Biochemist: What surface does this antibody Fv cover?

Structural biologist: A patch on a phage tail assembly protein from Sporomusaceae, where helices, strands and loops present acidic and hydrophobic side chains. Every structure and outcome here is a model's prediction, not a laboratory measurement.

Biochemist: The target sequence is: MKNQEGTASENQDTTTGNITIPFRKPFVFEGNKYTEIKLDLDKLTGKDVIDAEAEARAMGVRAIMLESAKAYQAIIAAKAAGVSVDLIQALPAKEFSSVTGEVQSFLLE

The starting design, numbered sequentially along each chain rather than by an antibody scheme, is: VH: EVQLVESGGGLVQPGKSLKLSCEASGFSLSYAAMHWVRQAPGRGLESVAYIDLDGKEIKYADAVKGRFTVSRDNAKNLLFLQMNILKSEDTAMYYCARLGVPTQYWGQGTMVTVSS VL: DIQMTQSPSSLPASLGDRVTINCQASQDIERMLNWYQQKPGKAPKLLIYYTNKLADGVPSRFSGSGSGRDSSFTISSLESEDIGSYYCQQKFEALPTFGPGTKLEIK

This is the structural model for those sequences.
Amino acid sequence: MKNQEGTASENQDTTTGNITIPFRKPFVFEGNKYTEIKLDLDKLTGKDVIDAEAEARAMGVRAIMLESAKAYQAIIAAKAAGVSVDLIQALPAKEFSSVTGEVQSFLLE
Amino acid sequence: EVQLVESGGGLVQPGKSLKLSCEASGFSLSYAAMHWVRQAPGRGLESVAYIDLDGKEIKYADAVKGRFTVSRDNAKNLLFLQMNILKSEDTAMYYCARLGVPTQYWGQGTMVTVSS
Amino acid sequence: DIQMTQSPSSLPASLGDRVTINCQASQDIERMLNWYQQKPGKAPKLLIYYTNKLADGVPSRFSGSGSGRDSSFTISSLESEDIGSYYCQQKFEALPTFGPGTKLEIK
Repeated sequence: MKNQEGTASENQDTTTGNITIPFRKPFVFEGNKYTEIKLDLDKLTGKDVIDAEAEARAMGVRAIMLESAKAYQAIIAAKAAGVSVDLIQALPAKEFSSVTGEVQSFLLE
Repeated sequence: EVQLVESGGGLVQPGKSLKLSCEASGFSLSYAAMHWVRQAPGRGLESVAYIDLDGKEIKYADAVKGRFTVSRDNAKNLLFLQMNILKSEDTAMYYCARLGVPTQYWGQGTMVTVSS
Repeated sequence: DIQMTQSPSSLPASLGDRVTINCQASQDIERMLNWYQQKPGKAPKLLIYYTNKLADGVPSRFSGSGSGRDSSFTISSLESEDIGSYYCQQKFEALPTFGPGTKLEIK
């Protein structure tokens, strides 16, 4: 699923795992322009988390605390946003850190 | 380890059809957009098809529009390229690829030869 | 549809030379330009992405630069393992477009 529209700030409430991360400037990925990424973390199930763990391990992630590994957090973020993990990994460092930081807080909170 | 393995190439007559498959292992196709890229013998690289992670957005090179169809089966980790009405100019090595950055994955290719 | 051009098409060079390959897109591609190396009989290998960033494991003698429609790729000191074909690619659109290639040969 591609999100070419920014989720407007009026969709950004202060509760739960429905988090919108605005970008400092538009980011183009595979022909689509993104001004933000929306993480619907509350829709994730235990199965989603287990599947992301399997994906991280298959891709060679060997962190003892997988929940703090950036590669794992990127996979979770991709699932929560309905976008390719390649998009998440291609984000500028600041946006990538914001996205993965929200996933880390969600998983460890 | 990540692998992409193409299959289904071969010798085929002009006007006939051929279906290529690509099996991914080491990652789930459901997390990535995928590409078919071809290279005619002694020639450069040419993108053939793009398909997003769930198949809702698909793009084709002009040379193959209306003749080729890309599809994916995420549950089986398979990518396909149905090639109809083949022409001699479709003769090429066909690669499937995940074109992320900074890391990409390419198969070794499957050869399609269209000749009478 | 974004067309890519690339020059030169063939580049004979000596070991230790500084080598430059140029690439032009038919429109501004917002730094979404990659460079690939291909050895005979092998799949392409990503060297440079986003115009000037090195892919993992790529030696620092490789570099890229450019803006707008124009990009260049440089090998600062040619080594024998660098022989092969080089392609630029726009990835601004979902369906990328490759340049026609540059064959780099030892003279």

Each round modifies the parent, the best design so far. What about VH S28→Y?

Structural biologist: In CDR-H1, S28 hydrogen-bonds through its backbone to target E55. The variant is about as likely to bind, by the model, so the parent stays. Tyrosine lies against target D51 and hydrogen-bonds to it, but VH F27 loses target M59, among other shifts. Gains and losses may cancel.

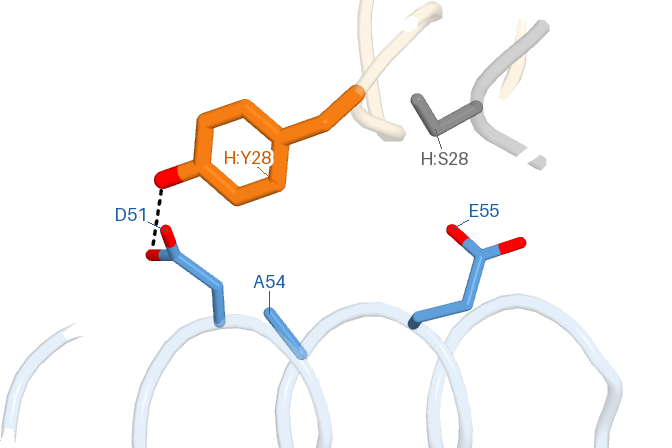
VH S28→Y near target D51, A54 and E55, with the old side chain gray, the new one orange and the target blue. The close-ups each come from a single predicted structure, whose polar contacts are dashed; only those that persist from model to model count as bonds in the text.

Biochemist: And VH L53→H with VH E57→R, both in CDR-H2?

Structural biologist: L53 rests against target V83 and S84, and E57 hydrogen-bonds to target N32. The pair is expected to enhance affinity greatly, and both carry forward. Histidine keeps leucine's partners, while arginine bonds to the backbone of target E30. A positive charge plausibly suits that acidic neighborhood, although VH D52 now sits close to the same glutamate. Neither substitution can take sole credit.

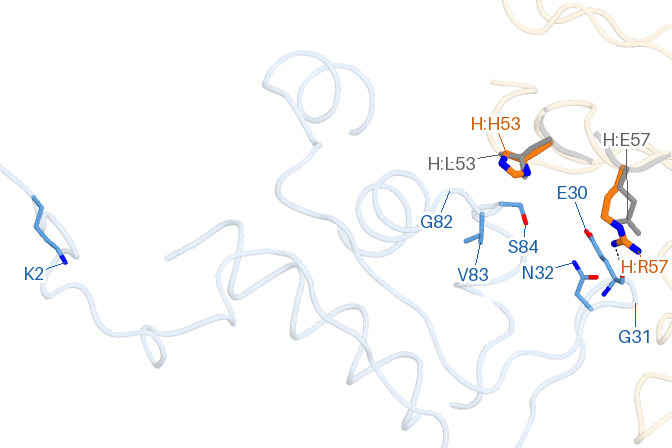
VH L53→H and E57→R with target E30, G31, N32, V83 and S84.

Biochemist: What happens with VH R98→K and VL M32→K?

Structural biologist: R98, in CDR-H3, forms a salt bridge with target D86, while M32, in CDR-L1, grazes target V28. This variant is far inferior by the score. VH K98 keeps the bridge and VL K32 bonds to V28's backbone, but VH S28 and Y31 lose target E55, and VH V2 loses target M59. Charge alone may not replace arginine's reach and shape, or the VL lysine may be unwelcome beside a valine.

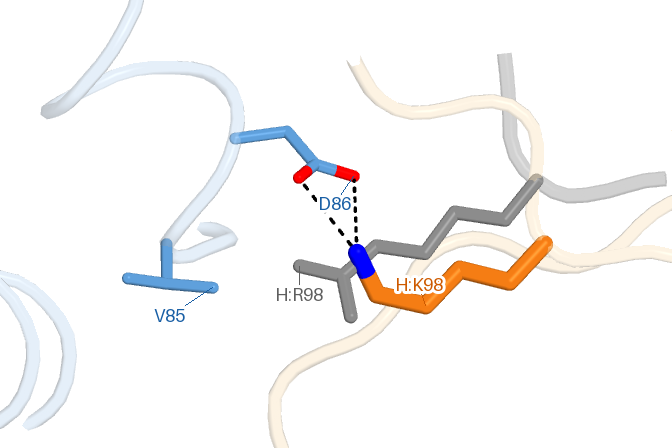
VH R98→K beside target V85 and D86.

Biochemist: How about VH R98→N with VH Y105→F?

Structural biologist: R98 pairs with target D86, and Y105, also in CDR-H3, leans on target M59. The result is much less likely to bind, by the model. Both replacements only skim the target, and the same E55 and M59 contacts disappear. Short, neutral asparagine cannot form the salt bridge, a likely cost alongside the looser contact at VH 105.

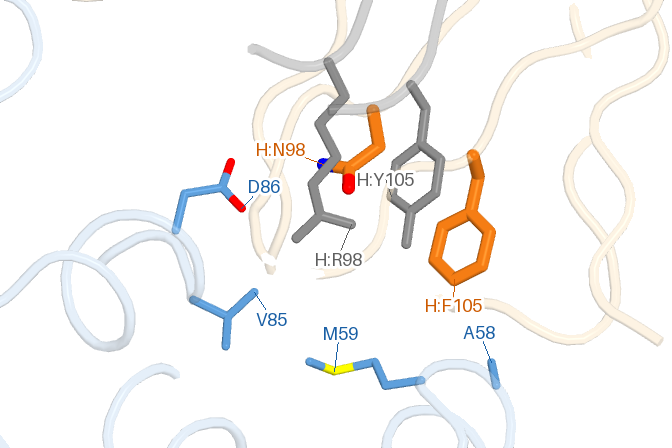
VH R98→N and Y105→F with target A58, M59, V85 and D86.

Biochemist: And VH Y50→G with VH R98→V?

Structural biologist: Y50, in CDR-H2, lies against target E30 and hydrogen-bonds to it; R98 bridges to target D86. These substitutions are expected to reduce affinity sharply. The model cannot place the antibody reliably, perhaps because it loses polar anchors at two separate acidic sites.

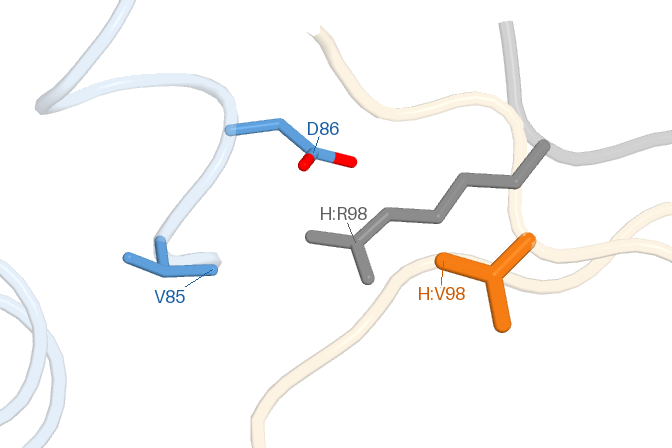
VH R98→V near target V85 and D86.

Biochemist: What of VH S28→H with VH Y105→R?

Structural biologist: S28 makes its backbone bond to target E55, and Y105 covers target M59. The combination is inferior by the score. Histidine preserves the bond, but arginine finds no lasting partner, and VH V2 also leaves M59. That hydrophobic methionine probably suits a ring better than a charge.

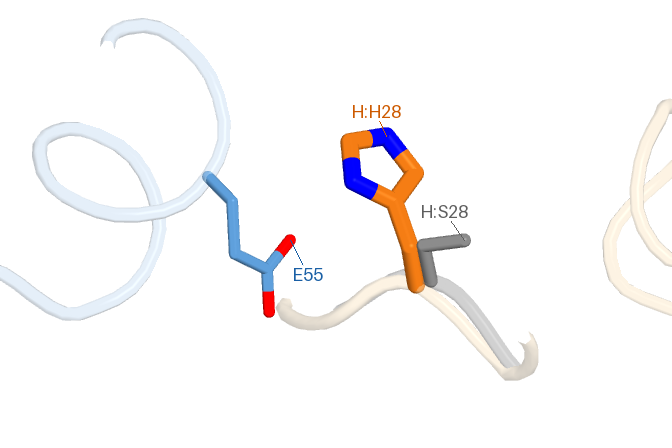
VH S28→H beside target E55.

Biochemist: What does VH V101→D do?

Structural biologist: This CDR-H3 valine only brushes target A90. With aspartate, the design is more likely to bind, by the model, and becomes the parent. The new residue has no consistent target partner. The close approach of like charges between VH D52 and target E30 disappears, which may help, but direct contacts don't explain the gain.

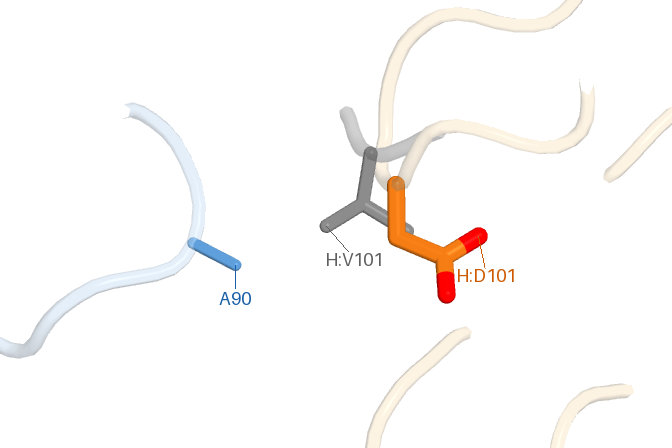
VH V101→D near target A90.

Biochemist: Then VH A33→S with VH H53→L?

Structural biologist: A33, in CDR-H1, makes slight contact with target E30 and S84. H53 rests on target V83 and S84 and bonds to the backbone of target G82. The pair is superior by the score, and both are kept. Serine hydrogen-bonds to E30, while the restored leucine retains only V83. A small hydroxyl reaching the glutamate could outweigh the lost contacts, though its effect isn't isolated.

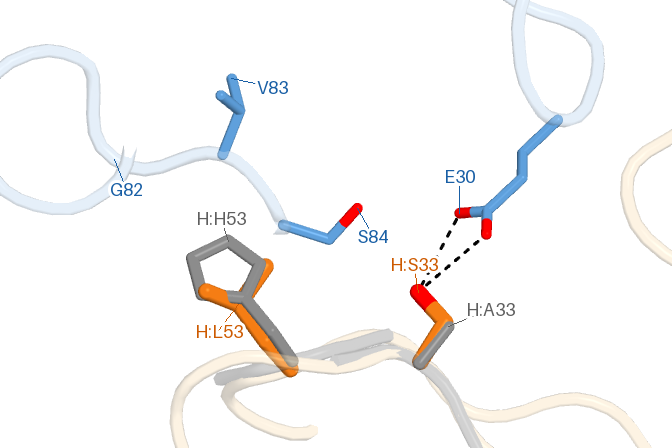
VH A33→S and H53→L with target E30, G82, V83 and S84.

Biochemist: How do VH S33→L and VH R57→W fare?

Structural biologist: Both current residues hydrogen-bond to target E30, arginine to its backbone. Replacing them is expected to reduce affinity substantially. No dependable binding arrangement emerges, possibly because bulky hydrophobic groups crowd a site that favors polar partners.

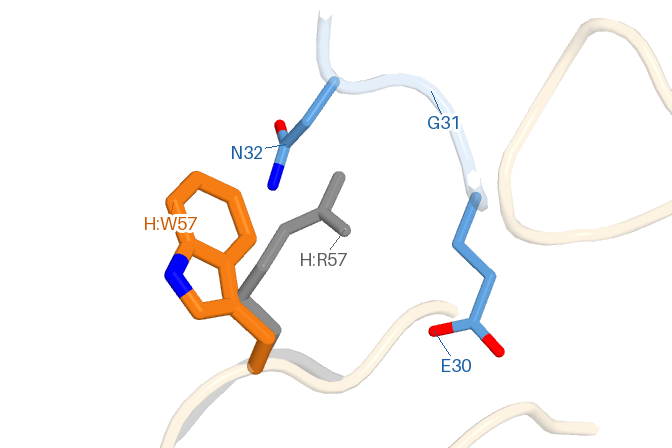
VH R57→W laid onto the parent's pose, with target E30, G31 and N32.

Biochemist: And VH S28→T with VH R98→S?

Structural biologist: S28 bonds to target E55, and R98 to target D86. By the score, the variant is markedly inferior. Threonine still bonds to E55, but serine hardly reaches D86. VH Y31 gains target K79 but loses V85, and VH V2 and Y105 leave target M59. Losing the bridge may loosen the surrounding interface.

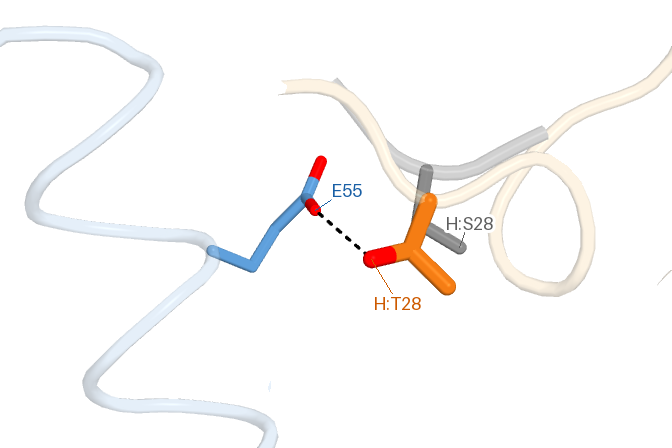
VH S28→T beside target E55.

Biochemist: What about VH L53→V with VL M32→I?

Structural biologist: L53 sits against target V83, and M32 now lies against target V28. Together the substitutions are expected to enhance affinity, and both enter the parent. Valine contacts target S84 as well as V83, and isoleucine keeps V28. These branched, less flexible side chains may fit more neatly, though their contributions can't be separated.

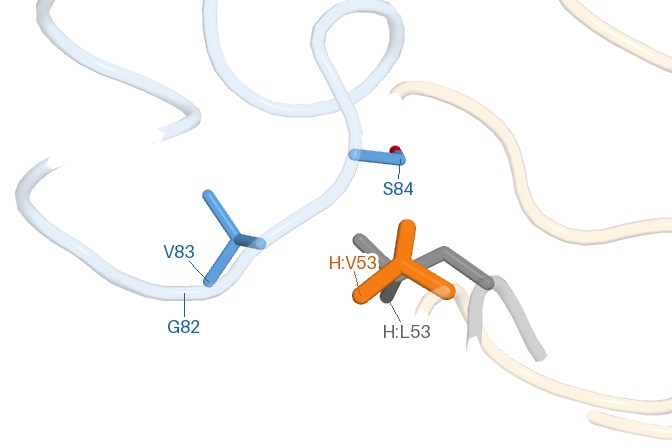
VH L53→V with target G82, V83 and S84.

Biochemist: And VH R98→V with VH G100→P?

Structural biologist: R98 holds target D86, which G100 just grazes. By the model, this design is far less likely to bind. Proline settles against D86, but valine makes no persistent contact, and VH V2 loses target M59. Nonpolar contact seems a poor replacement for charge pairing, and proline may also constrain the loop.

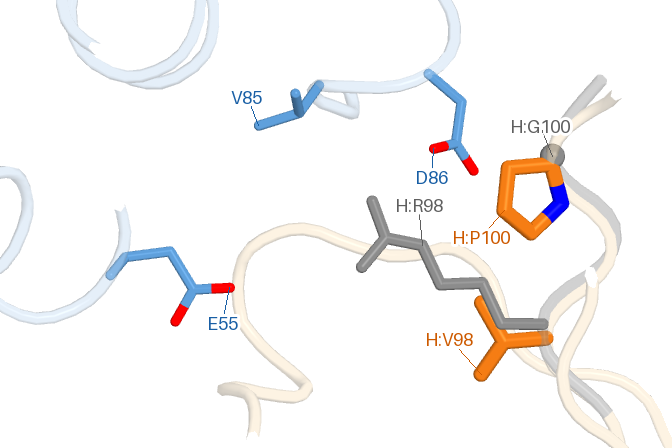
VH R98→V and G100→P with target E55, V85 and D86.

Biochemist: What does VL F92→A do?

Structural biologist: In CDR-L3, F92 lies against target V28 and shares a backbone hydrogen bond with target G31. Predicted affinity is essentially unchanged, and the parent stays. Alanine only brushes those residues, suggesting that the ring and that bond contribute little overall.

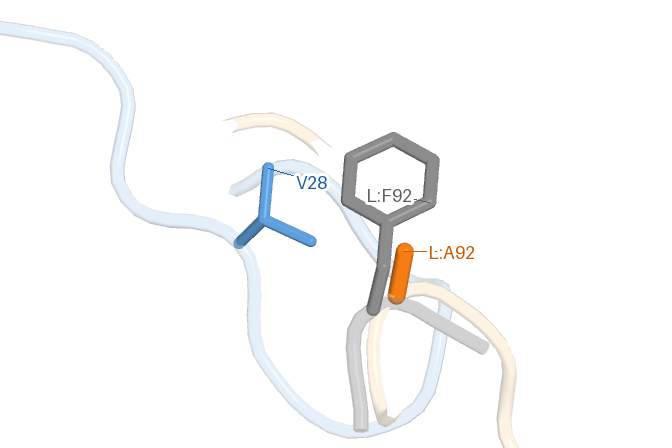
VL F92→A beside target V28.

Biochemist: How about VH R57→F with VL E93→L?

Structural biologist: R57 bonds to the backbone of target E30, while E93 lightly touches target E30 and G31. The variant is less likely to bind, by the model. Leucine stays similarly peripheral, phenylalanine merely skims target E30 and N32, and VH V2 loses target M59. Phenylalanine lacks arginine's charge and hydrogen-bond donors, a plausible cause.

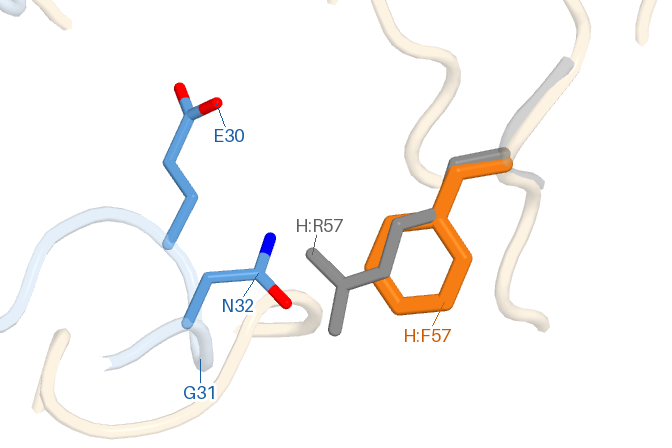
VH R57→F with target E30, G31 and N32.

Biochemist: And VH R98→Y with VL E30→I?

Structural biologist: R98 bridges to target D86, and the antibody's own E30, in CDR-L1, grazes target V28 and K33. A large reduction in affinity is expected. Isoleucine gains firmer contact with V28, but tyrosine only brushes target V85 and D86, and VH V2 leaves target M59. Bulk apparently cannot stand in for arginine's charged tip.

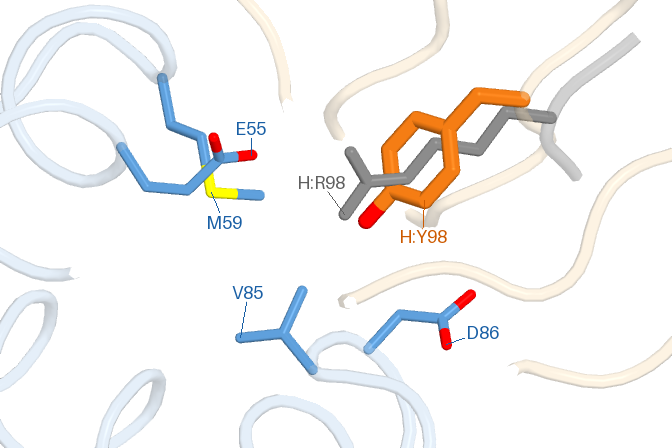
VH R98→Y with target E55, M59, V85 and D86.

Biochemist: What about VH R57→Y with VH Y105→H?

Structural biologist: R57 engages the backbone of target E30, and Y105 rests on target M59. This pair is inferior by the score. Neither replacement maintains a target contact, and VH V2 again loses M59. Either the missing hydrogen bond or the uncovered methionine could be responsible.

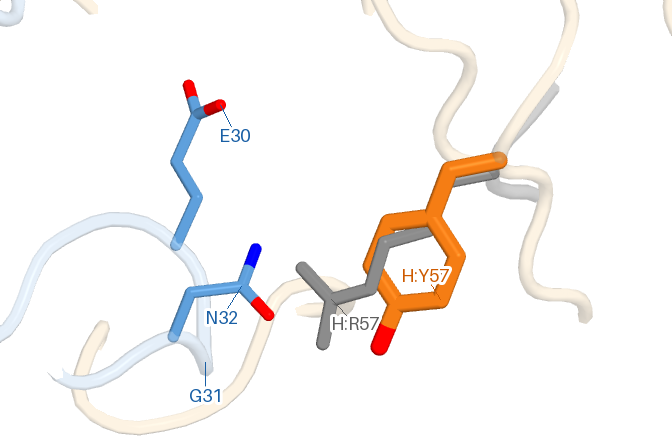
VH R57→Y with target E30, G31 and N32.

Biochemist: Which design comes out best overall?

Structural biologist: The one carrying VH A33→S, L53→V, E57→R and V101→D, plus VL M32→I. It is far more likely to bind than the start, by the model, and its interface is predicted with confidence.

Its sequence is: VH: EVQLVESGGGLVQPGKSLKLSCEASGFSLSYASMHWVRQAPGRGLESVAYIDVDGKRIKYADAVKGRFTVSRDNAKNLLFLQMNILKSEDTAMYYCARLGDPTQYWGQGTMVTVSS VL: DIQMTQSPSSLPASLGDRVTINCQASQDIERILNWYQQKPGKAPKLLIYYTNKLADGVPSRFSGSGSGRDSSFTISSLESEDIGSYYCQQKFEALPTFGPGTKLEIK

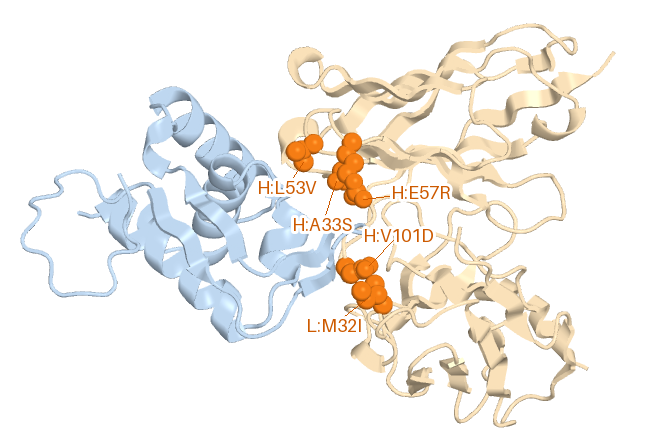
The final complex, with the target pale blue, the binder pale orange and side chains that differ from the start as orange spheres.

Biochemist: So what does this target want from a binder?

Structural biologist: The predictions favor polar partners for its acids and hydrophobic cover nearby. Target D86 is best served by arginine at VH 98: every variant replacing it, even with lysine, fares far worse, though each carries another substitution. Around target E30, the model favors hydrogen-bond donors, namely serine at VH 33, tyrosine at VH 50 and arginine at VH 57.

VH Y105 and V2 cover target M59, while VH Y31, never varied, spans target E55, I75 and V85. Branched hydrophobic residues at VH 53 and VL 32 suit target V83 and V28, and aspartate is preferred to valine at VH 101. VH 28 tolerates tyrosine, and VL 92 alanine.

The predictions argue against giving up VH R98, putting aromatics at VH 57, stripping polar groups from around target E30, or replacing the tyrosine that covers target M59.